The target is the phage virion morphogenesis protein from Gammaproteobacteria.

Target sequence: MAGTALKFDLNQLRSLDKRLEKLGDLDREGLLEGLGAEGESQTRRRIQEEKRGPDGAAWPDWSARYAGTRHGGHSLLLGEGDLLDSIQSRVSGGRVEWGSNLVYAAIHQFGGAGVGSNIPERAYLGISSANEEDLDAVVDDWLRTQEGGL

Starting minibinder: NLFEEAFRRLAEFLEELKEAIENGEDPTAFAKSKGADAFEKDPQMLYYVAAYELGLDEEDFDDEETKQLAKEYISELLKENFGKTDEEIAAILQ

Predicted starting complex, target first:
Amino acid sequence: MAGTALKFDLNQLRSLDKRLEKLGDLDREGLLEGLGAEGESQTRRRIQEEKRGPDGAAWPDWSARYAGTRHGGHSLLLGEGDLLDSIQSRVSGGRVEWGSNLVYAAIHQFGGAGVGSNIPERAYLGISSANEEDLDAVVDDWLRTQEGGL
Amino acid sequence: NLFEEAFRRLAEFLEELKEAIENGEDPTAFAKSKGADAFEKDPQMLYYVAAYELGLDEEDFDDEETKQLAKEYISELLKENFGKTDEEIAAILQ
């Protein structure tokens, strides 16, 4: 995936390796697809509703000049919806990633201050504490389906 | 950490670009020094160069004029400095 993405690698489940070995042929692709769907959902909600980075800090408001060009259908990182619509996940090689392929997505994630641009950091990718709990629940639910299928 | 490699590559590029700018180097020449292959999978790095060169500030990234201006800059960079065809550029910038 080009652009900005978060990646999850099955090797990050090392603490569960022995249980996974005992369960035989596991639906690993199904786990990764479930994690991708959850990651997409978390990211879209952050853009649509939360307007906060993964650390819980509210995104910077628009400058007064830029705010004057916007209307009631617009909000932080949500104009015509291109970023929101670009959020997708991809499973390959024992990994899932989710994020955006848009070339300008990264500068919003990290901001432009390091290169003299005034574009503020509005991190839309990342794992908050609540996000981590929901991702863990996806893994737990998947494990139950694998164990129940024994 | 699950997300570190993609962010590490971008963070490393940004630190080097910042240093180049502080030393008065041309950001376009800096981008050329990385080679074409560096940007085919990570074209977002070129958006930072575009943001600097075009003076982009305080824009919502869904601003259509700003998106088009940045894409045009990046397209010309890829074409003129890395020899990419219009088809290759379209695949990179989707």

None of these binders has been made or tested, and all structures and binding effects are computed predictions.

## Round 1: Position 7

Per the predictions, Phe7→Glu appears to compromise binding severely. In the starting design, this phenylalanine on the binder's first helix rests against the target's Thr4, Leu6 and Phe110. With glutamate, no reliable bound arrangement emerges. A charged carboxylate is probably a poor substitute for an aromatic ring on this largely nonpolar patch. The starting design remains the current lead.

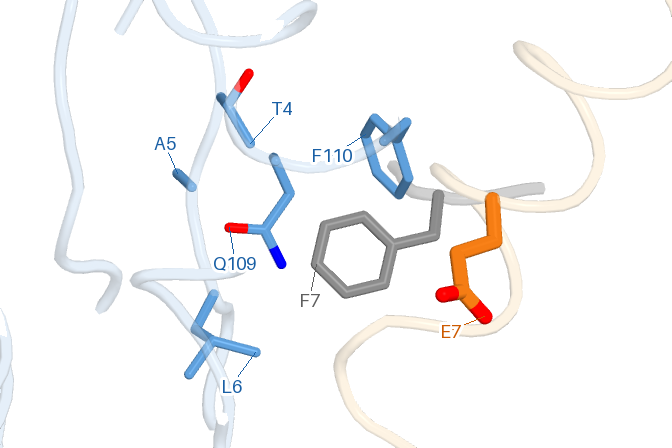
Phe7→Glu, with the old side chain in gray, the new one in orange, and target residues including Thr4, Leu6 and Phe110 in blue. In every panel, a dashed line is a polar contact in that particular model; some don't hold up in repeat predictions, and the text doesn't count them.

## Round 2: Position 44

The replacement is Gln44→Ser, and the binder's predicted hold on the target is probably looser. From helix 4, the binder's Gln44 hydrogen-bonds to the backbone of target Gly3 and touches both that residue and Ala106. The serine variant cannot be placed with confidence. Its shorter side chain may fail to reach the backbone that glutamine engages in this design, and glutamine stays.

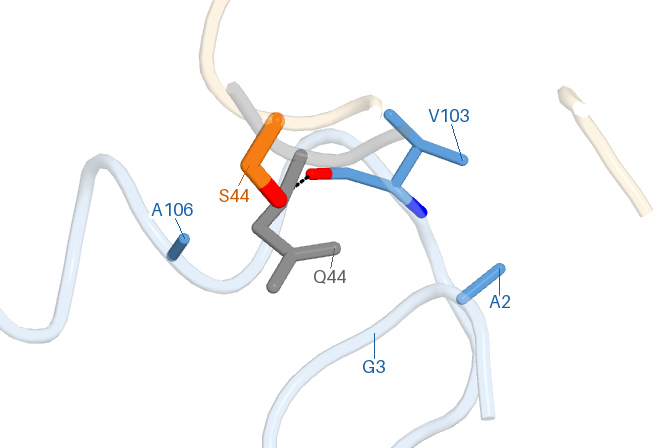
Gln44→Ser beside the target's Ala2, Gly3, Val103 and Ala106.

## Round 3: Positions 7, 56 and 93

Swapping in Phe7→Met/Leu56→Ala/Leu93→Gln is expected to leave a much weaker binder. In the current lead, Phe7 covers the patch around target Phe110, the backbone of loop residue Leu56 hydrogen-bonds to target Ser117, and Leu93 in helix 6 only grazes target Val103. The variant has no dependable pose and is dropped. Losing the ring at position 7 is a plausible cause, but the three effects cannot be separated.

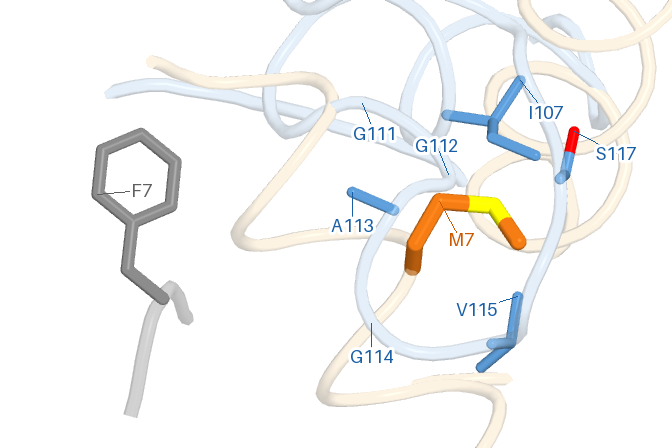
Phe7→Met, with the variant overlaid on the earlier pose and target residues including Ile107, Val115 and Ser117 drawn.

## Round 4: Position 7

The modelled interaction between the target and the Phe7→Trp variant suffers badly. Where phenylalanine meets the target's Thr4, Leu6 and Phe110, tryptophan yields no trustworthy complex. Aromatic character alone is therefore not enough. Taken with the glutamate result, this suggests a site that selects for size and shape as well as hydrophobicity. Phe7 is retained.

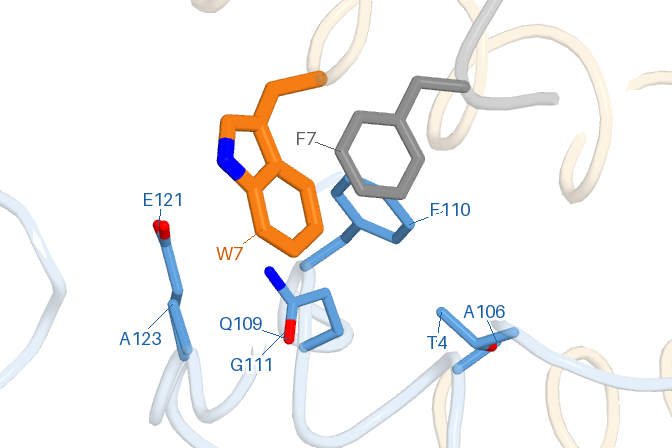
Phe7→Trp, superimposed on the earlier pose, with target residues including Thr4, Gln109 and Phe110.

## Round 5: Positions 58, 59 and 67

Predicted binding after Glu58→Asn/Glu59→Thr/Lys67→Arg is stronger. Both glutamates lie in the binder's loop between helices 4 and 5, where they only skim the target. Asn58 instead settles against the target's Trp62, Ser63 and Pro120, hydrogen-bonds to Arg122 and the Asp61 backbone, and pairs its own backbone with those of Ser63 and Asn118. Thr59 rests on target Tyr66. In helix 5, Arg67 keeps lysine's salt bridge to target Asp82 and its contact with Tyr104, while adding a bridge to Glu80.

Elsewhere, binder Asp57 and Asp60 gain hydrogen bonds to target Ser63 and Trp62, respectively, and binder Leu14 reaches target Val115. Binder Gln44 lets go of target Gly3, and binder Leu56 loses its bond to target Ser117. Shorter, neutral side chains may let the loop seat more closely, although no single replacement can take the credit. All three enter the current lead.

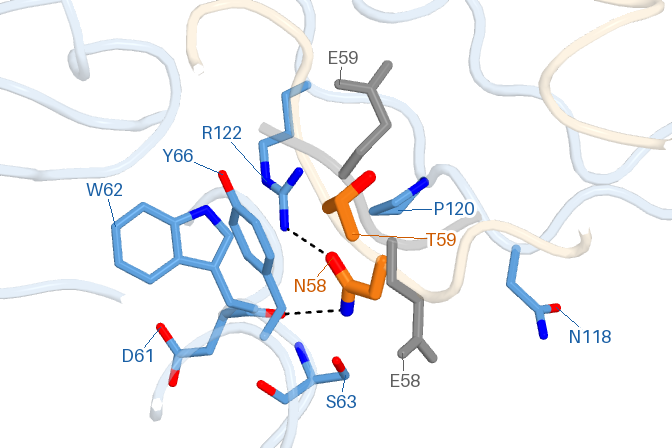
Glu58→Asn/Glu59→Thr among target residues including Trp62, Ser63, Tyr66, Pro120 and Arg122.

## Round 6: Positions 9, 51 and 62

Compared with the current lead, the binder carrying Arg9→Leu/Ala51→Asp/Asp62→Pro shows a large loss of predicted affinity. Beforehand, Arg9 in helix 1 has no lasting target contact, and Ala51 in helix 4 brushes target Ile107, Ser117 and Ile119. The binder's loop residue Asp62 is deeply engaged, hydrogen-bonding to the target backbone from Gly79 through Leu83 and to Tyr104.

The variant finds no convincing pose and is discarded. Proline lacks both a carboxylate and a backbone NH, so it could dismantle that network, while Asp51 would put charge near nonpolar side chains. The harm cannot be assigned to any one replacement.

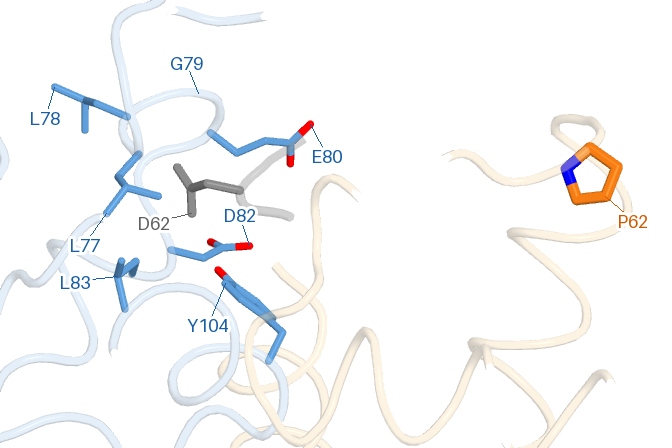
Asp62→Pro, overlaid on the earlier pose, with target residues including Gly79, Glu80, Asp82 and Tyr104.

## Round 7: Position 2

According to the modelling, Leu2→Ser appears to boost binding. Leucine, near the binder's N-terminus, leans on target Phe8, whereas serine has no consistent partner. The neighbouring binder residue Phe3 gains contacts with target Gly3 and Glu97. Releasing the leucine may allow the start of the helix to settle more favorably. Ser2 is carried forward.

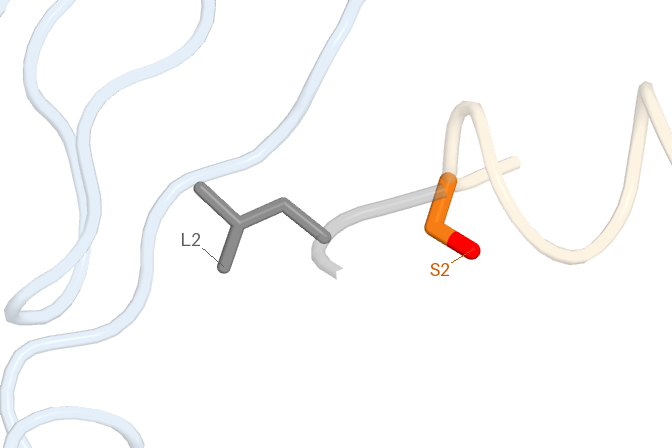
Leu2→Ser, with the old binder laid onto the new pose and no target residue near enough to draw.

## Round 8: Position 44

With Gln44→Ser, the computed hold on the target is neither tighter nor looser. Glutamine now lies against target Val103 and Ala106, which serine hardly reaches. Binder Lys41 gains a backbone pairing with target Met1, while binder Leu14 leaves target Val115. Unlike in round 2, glutamine has no hydrogen bond to target Gly3 to lose, which may explain the milder result. The current lead keeps Gln44.

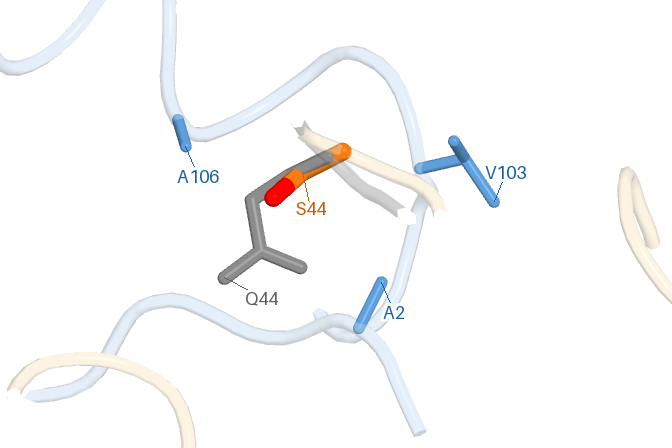
Gln44→Ser near the target's Ala2, Val103 and Ala106.

## Round 9: Position 10

Introducing Leu10→Phe is predicted to make the design a weaker binder. Leucine in helix 1 contacts target Phe110, and phenylalanine keeps that contact while also reaching target Ala106. The contacts do not explain the decline, though the rigid ring may fit less comfortably. Leu10 stays.

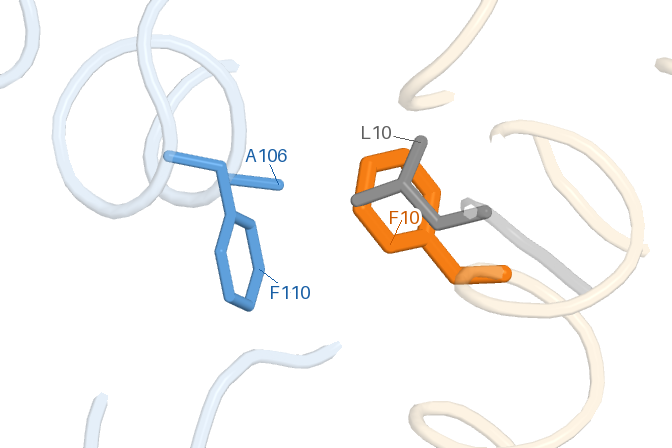
Leu10→Phe next to the target's Ala106 and Phe110.

## Round 10: Position 58

The target's computed interaction with the Asn58→Met variant suffers greatly. Asparagine ties the binder's loop to target Asp61, Ser63, Asn118 and Arg122 through side-chain and backbone hydrogen bonds. With methionine, the binder has no well-defined placement. Since both methionine and the original glutamate are longer, the site seems to suit a compact, neutral, polar group. Asn58 is kept.

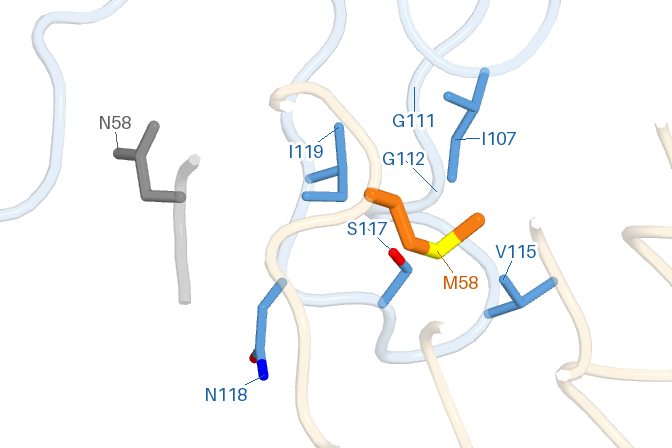
Asn58→Met, superimposed on the earlier pose, with target residues including Ser117, Asn118 and Ile119.

## Round 11: Position 60

Modelled binding after Asp60→Ser is weaker. This loop aspartate hydrogen-bonds to target Trp62 and the Leu77 backbone, and its own backbone bonds to target Tyr66. Serine makes only glancing contact with the target's Tyr66, Leu77 and His108. Binder Asn58 also loses its backbone pairing with target Ser63, suggesting that Asp60 helps position the wider loop. The aspartate remains.

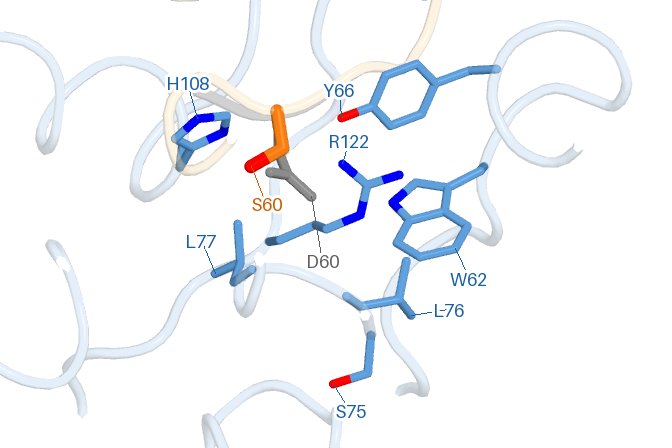
Asp60→Ser among target residues including Trp62, Tyr66, Leu77 and His108.

## Round 12: Position 55

Relative to the current lead, the binder carrying Gly55→Tyr shows a steep loss of computed affinity. Gly55 makes no persistent target contact, and the tyrosine variant cannot be positioned reliably, so contacts offer no direct explanation. Glycine may permit a backbone turn that the binder's loop needs, or there may be no room for a ring. Gly55 is retained.

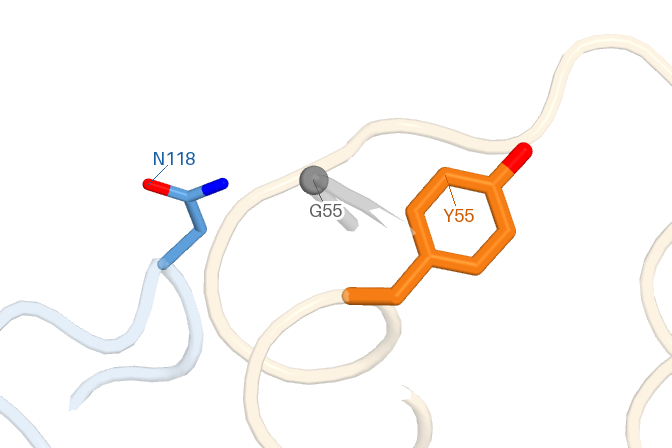
Gly55→Tyr, overlaid on the earlier pose, with the target's Asn118.

## Round 13: Position 17

Per the calculations, Leu17→Phe appears to improve binding. Both side chains reach from helix 1 to target Val115. Meanwhile, binder Gln44 loses contact with target Val103, and the backbone of binder Asp60 loses its bond to target Tyr66. No new partner accounts for the gain, but the broader ring may cover the valine more fully. Phe17 joins the current lead.

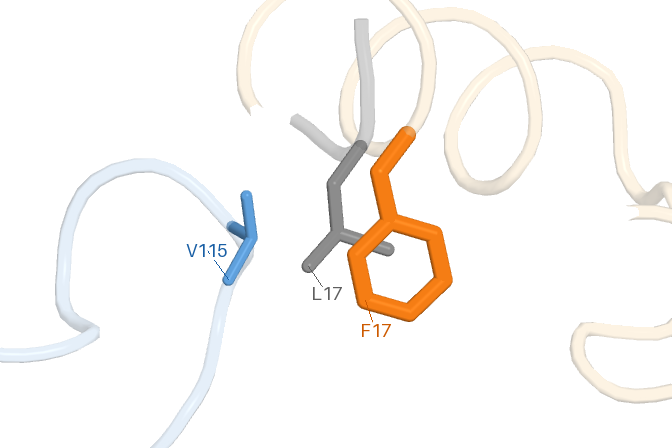
Leu17→Phe beside the target's Val115.

## Round 14: Position 48

The replacement is Tyr48→Phe, and the predicted hold on the target is tighter. Tyrosine in helix 4 touches target Ile107 and Gly112 and hydrogen-bonds to the Gly111 backbone. Phenylalanine gives up that bond and sits against target Ala106 and Ile107, while binder Asp60 regains its backbone bond to target Tyr66. The hydroxyl's bond may not repay the cost of shedding water in this nonpolar setting. Phe48 is carried forward.

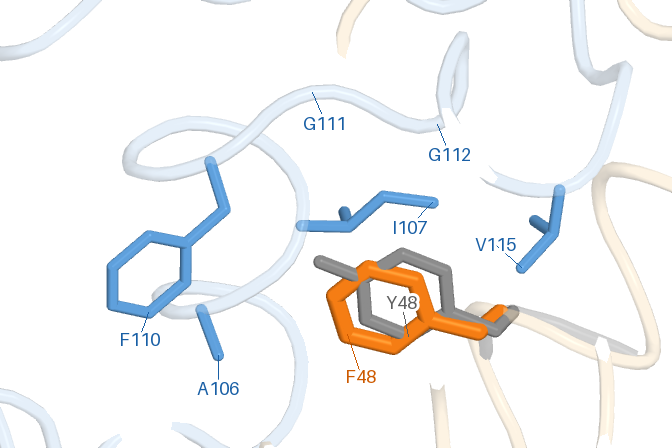
Tyr48→Phe among target residues including Ala106, Ile107, Gly111 and Gly112.

## Round 15: Position 1

Swapping in Asn1→Ser is expected to leave an about equally good binder. The terminal asparagine scarcely meets target Met1, whereas serine hydrogen-bonds to target Glu97. A bond at a chain end, likely mobile and competing with water, may be worth little. The current lead keeps Asn1.

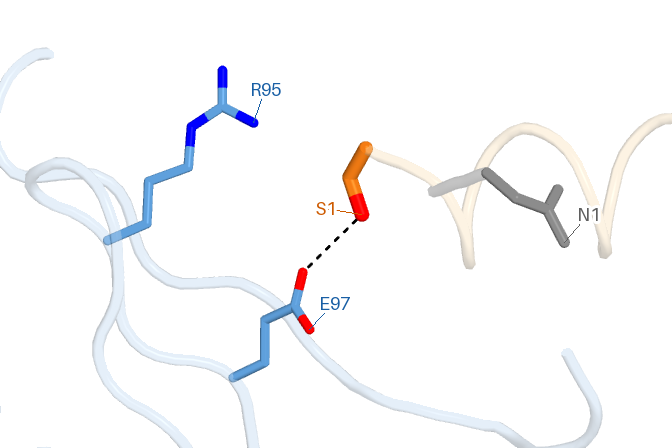
Asn1→Ser near the target's Arg95 and Glu97, with the old binder laid onto the new pose.

## Round 16: Position 62

The predicted interaction between the target and the Asp62→Phe variant suffers heavily. Phenylalanine finds contacts with target Leu83, Tyr104 and His108, but forfeits the hydrogen bonds to Tyr104 and the Gly79 to Leu83 backbone. Binder Phe61 also loses target His108. New contacts from binder Lys18, Gln44 and Phe48 to target Gly114, Val103 and Phe110, respectively, do not compensate. The target's backbone probably cradles the carboxylate well enough to outweigh repulsion from its own Asp82. Binder Asp62 stays.

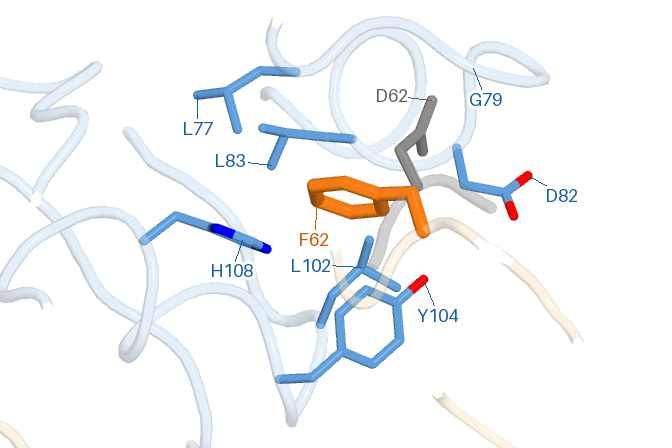
Asp62→Phe among target residues including Gly79, Asp82, Leu83, Tyr104 and His108.

## Round 17: Position 64

Computed binding after Glu64→Leu is about the same. In helix 5, glutamate makes a backbone hydrogen bond to target Glu80 but also brings a like charge close to it. Leucine simply rests against that residue. Binder Arg67 gains a hydrogen bond to target Tyr104, while binder Asp60 loses its backbone bond to target Tyr66. These gains and losses may cancel, and the replacement is not adopted.

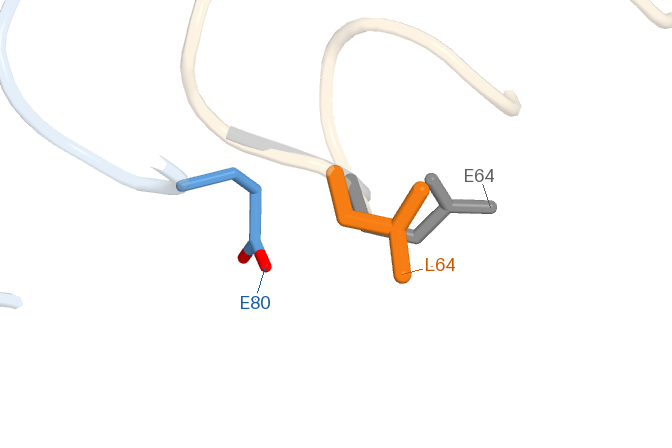
Glu64→Leu beside the target's Glu80.

## The resulting design

The best design is the lead from round 14, carrying Leu2→Ser/Leu17→Phe/Tyr48→Phe/Glu58→Asn/Glu59→Thr/Lys67→Arg. It is predicted to bind far better than the starting design, with a confidently modelled interface.

Final sequence: NSFEEAFRRLAEFLEEFKEAIENGEDPTAFAKSKGADAFEKDPQMLYFVAAYELGLDNTDFDDEETRQLAKEYISELLKENFGKTDEEIAAILQ

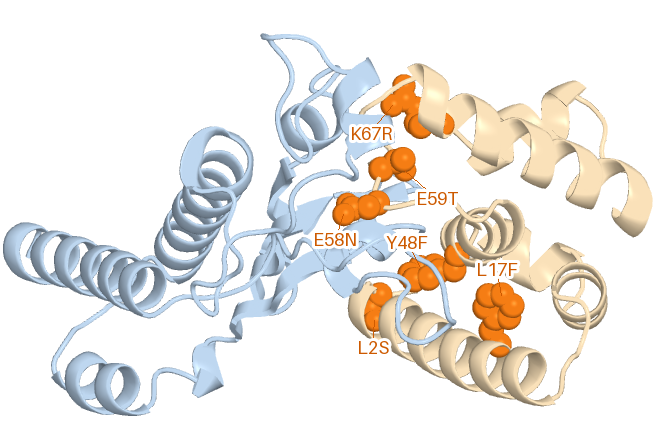
The whole final complex, with the target in pale blue, the binder in pale orange and side chains that differ from the start as orange spheres.

## What this target wants

The predictions favor a closely seated polar loop on the binder, with compact hydrogen-bonding side chains. Asn58 engages the target around Ser63 and Arg122, Asp60 meets target Trp62 and Leu77, and Asp62 holds the target backbone from Gly79 to Leu83. The best design also sets Thr59 against target Tyr66 and Arg67 against target Glu80 and Asp82, although neither is assessed alone.

On the binder's helices, the predictions favor nonpolar side chains of particular sizes: Phe7 and Leu10 at target Phe110, Phe17 at target Val115, and Phe48 at target Ala106 and Ile107. Serine is preferred to leucine at binder position 2. Positions 1 and 64 tolerate the replacements tried, as does position 44 in the later background.

The changes to avoid in the binder are glutamate or tryptophan at 7, phenylalanine at 10, tyrosine in place of Gly55, serine at 60, and hydrophobic replacements for Asn58 or Asp62. Added contacts alone do not ensure better predicted binding, least of all when they come at the expense of the loop's hydrogen bonds.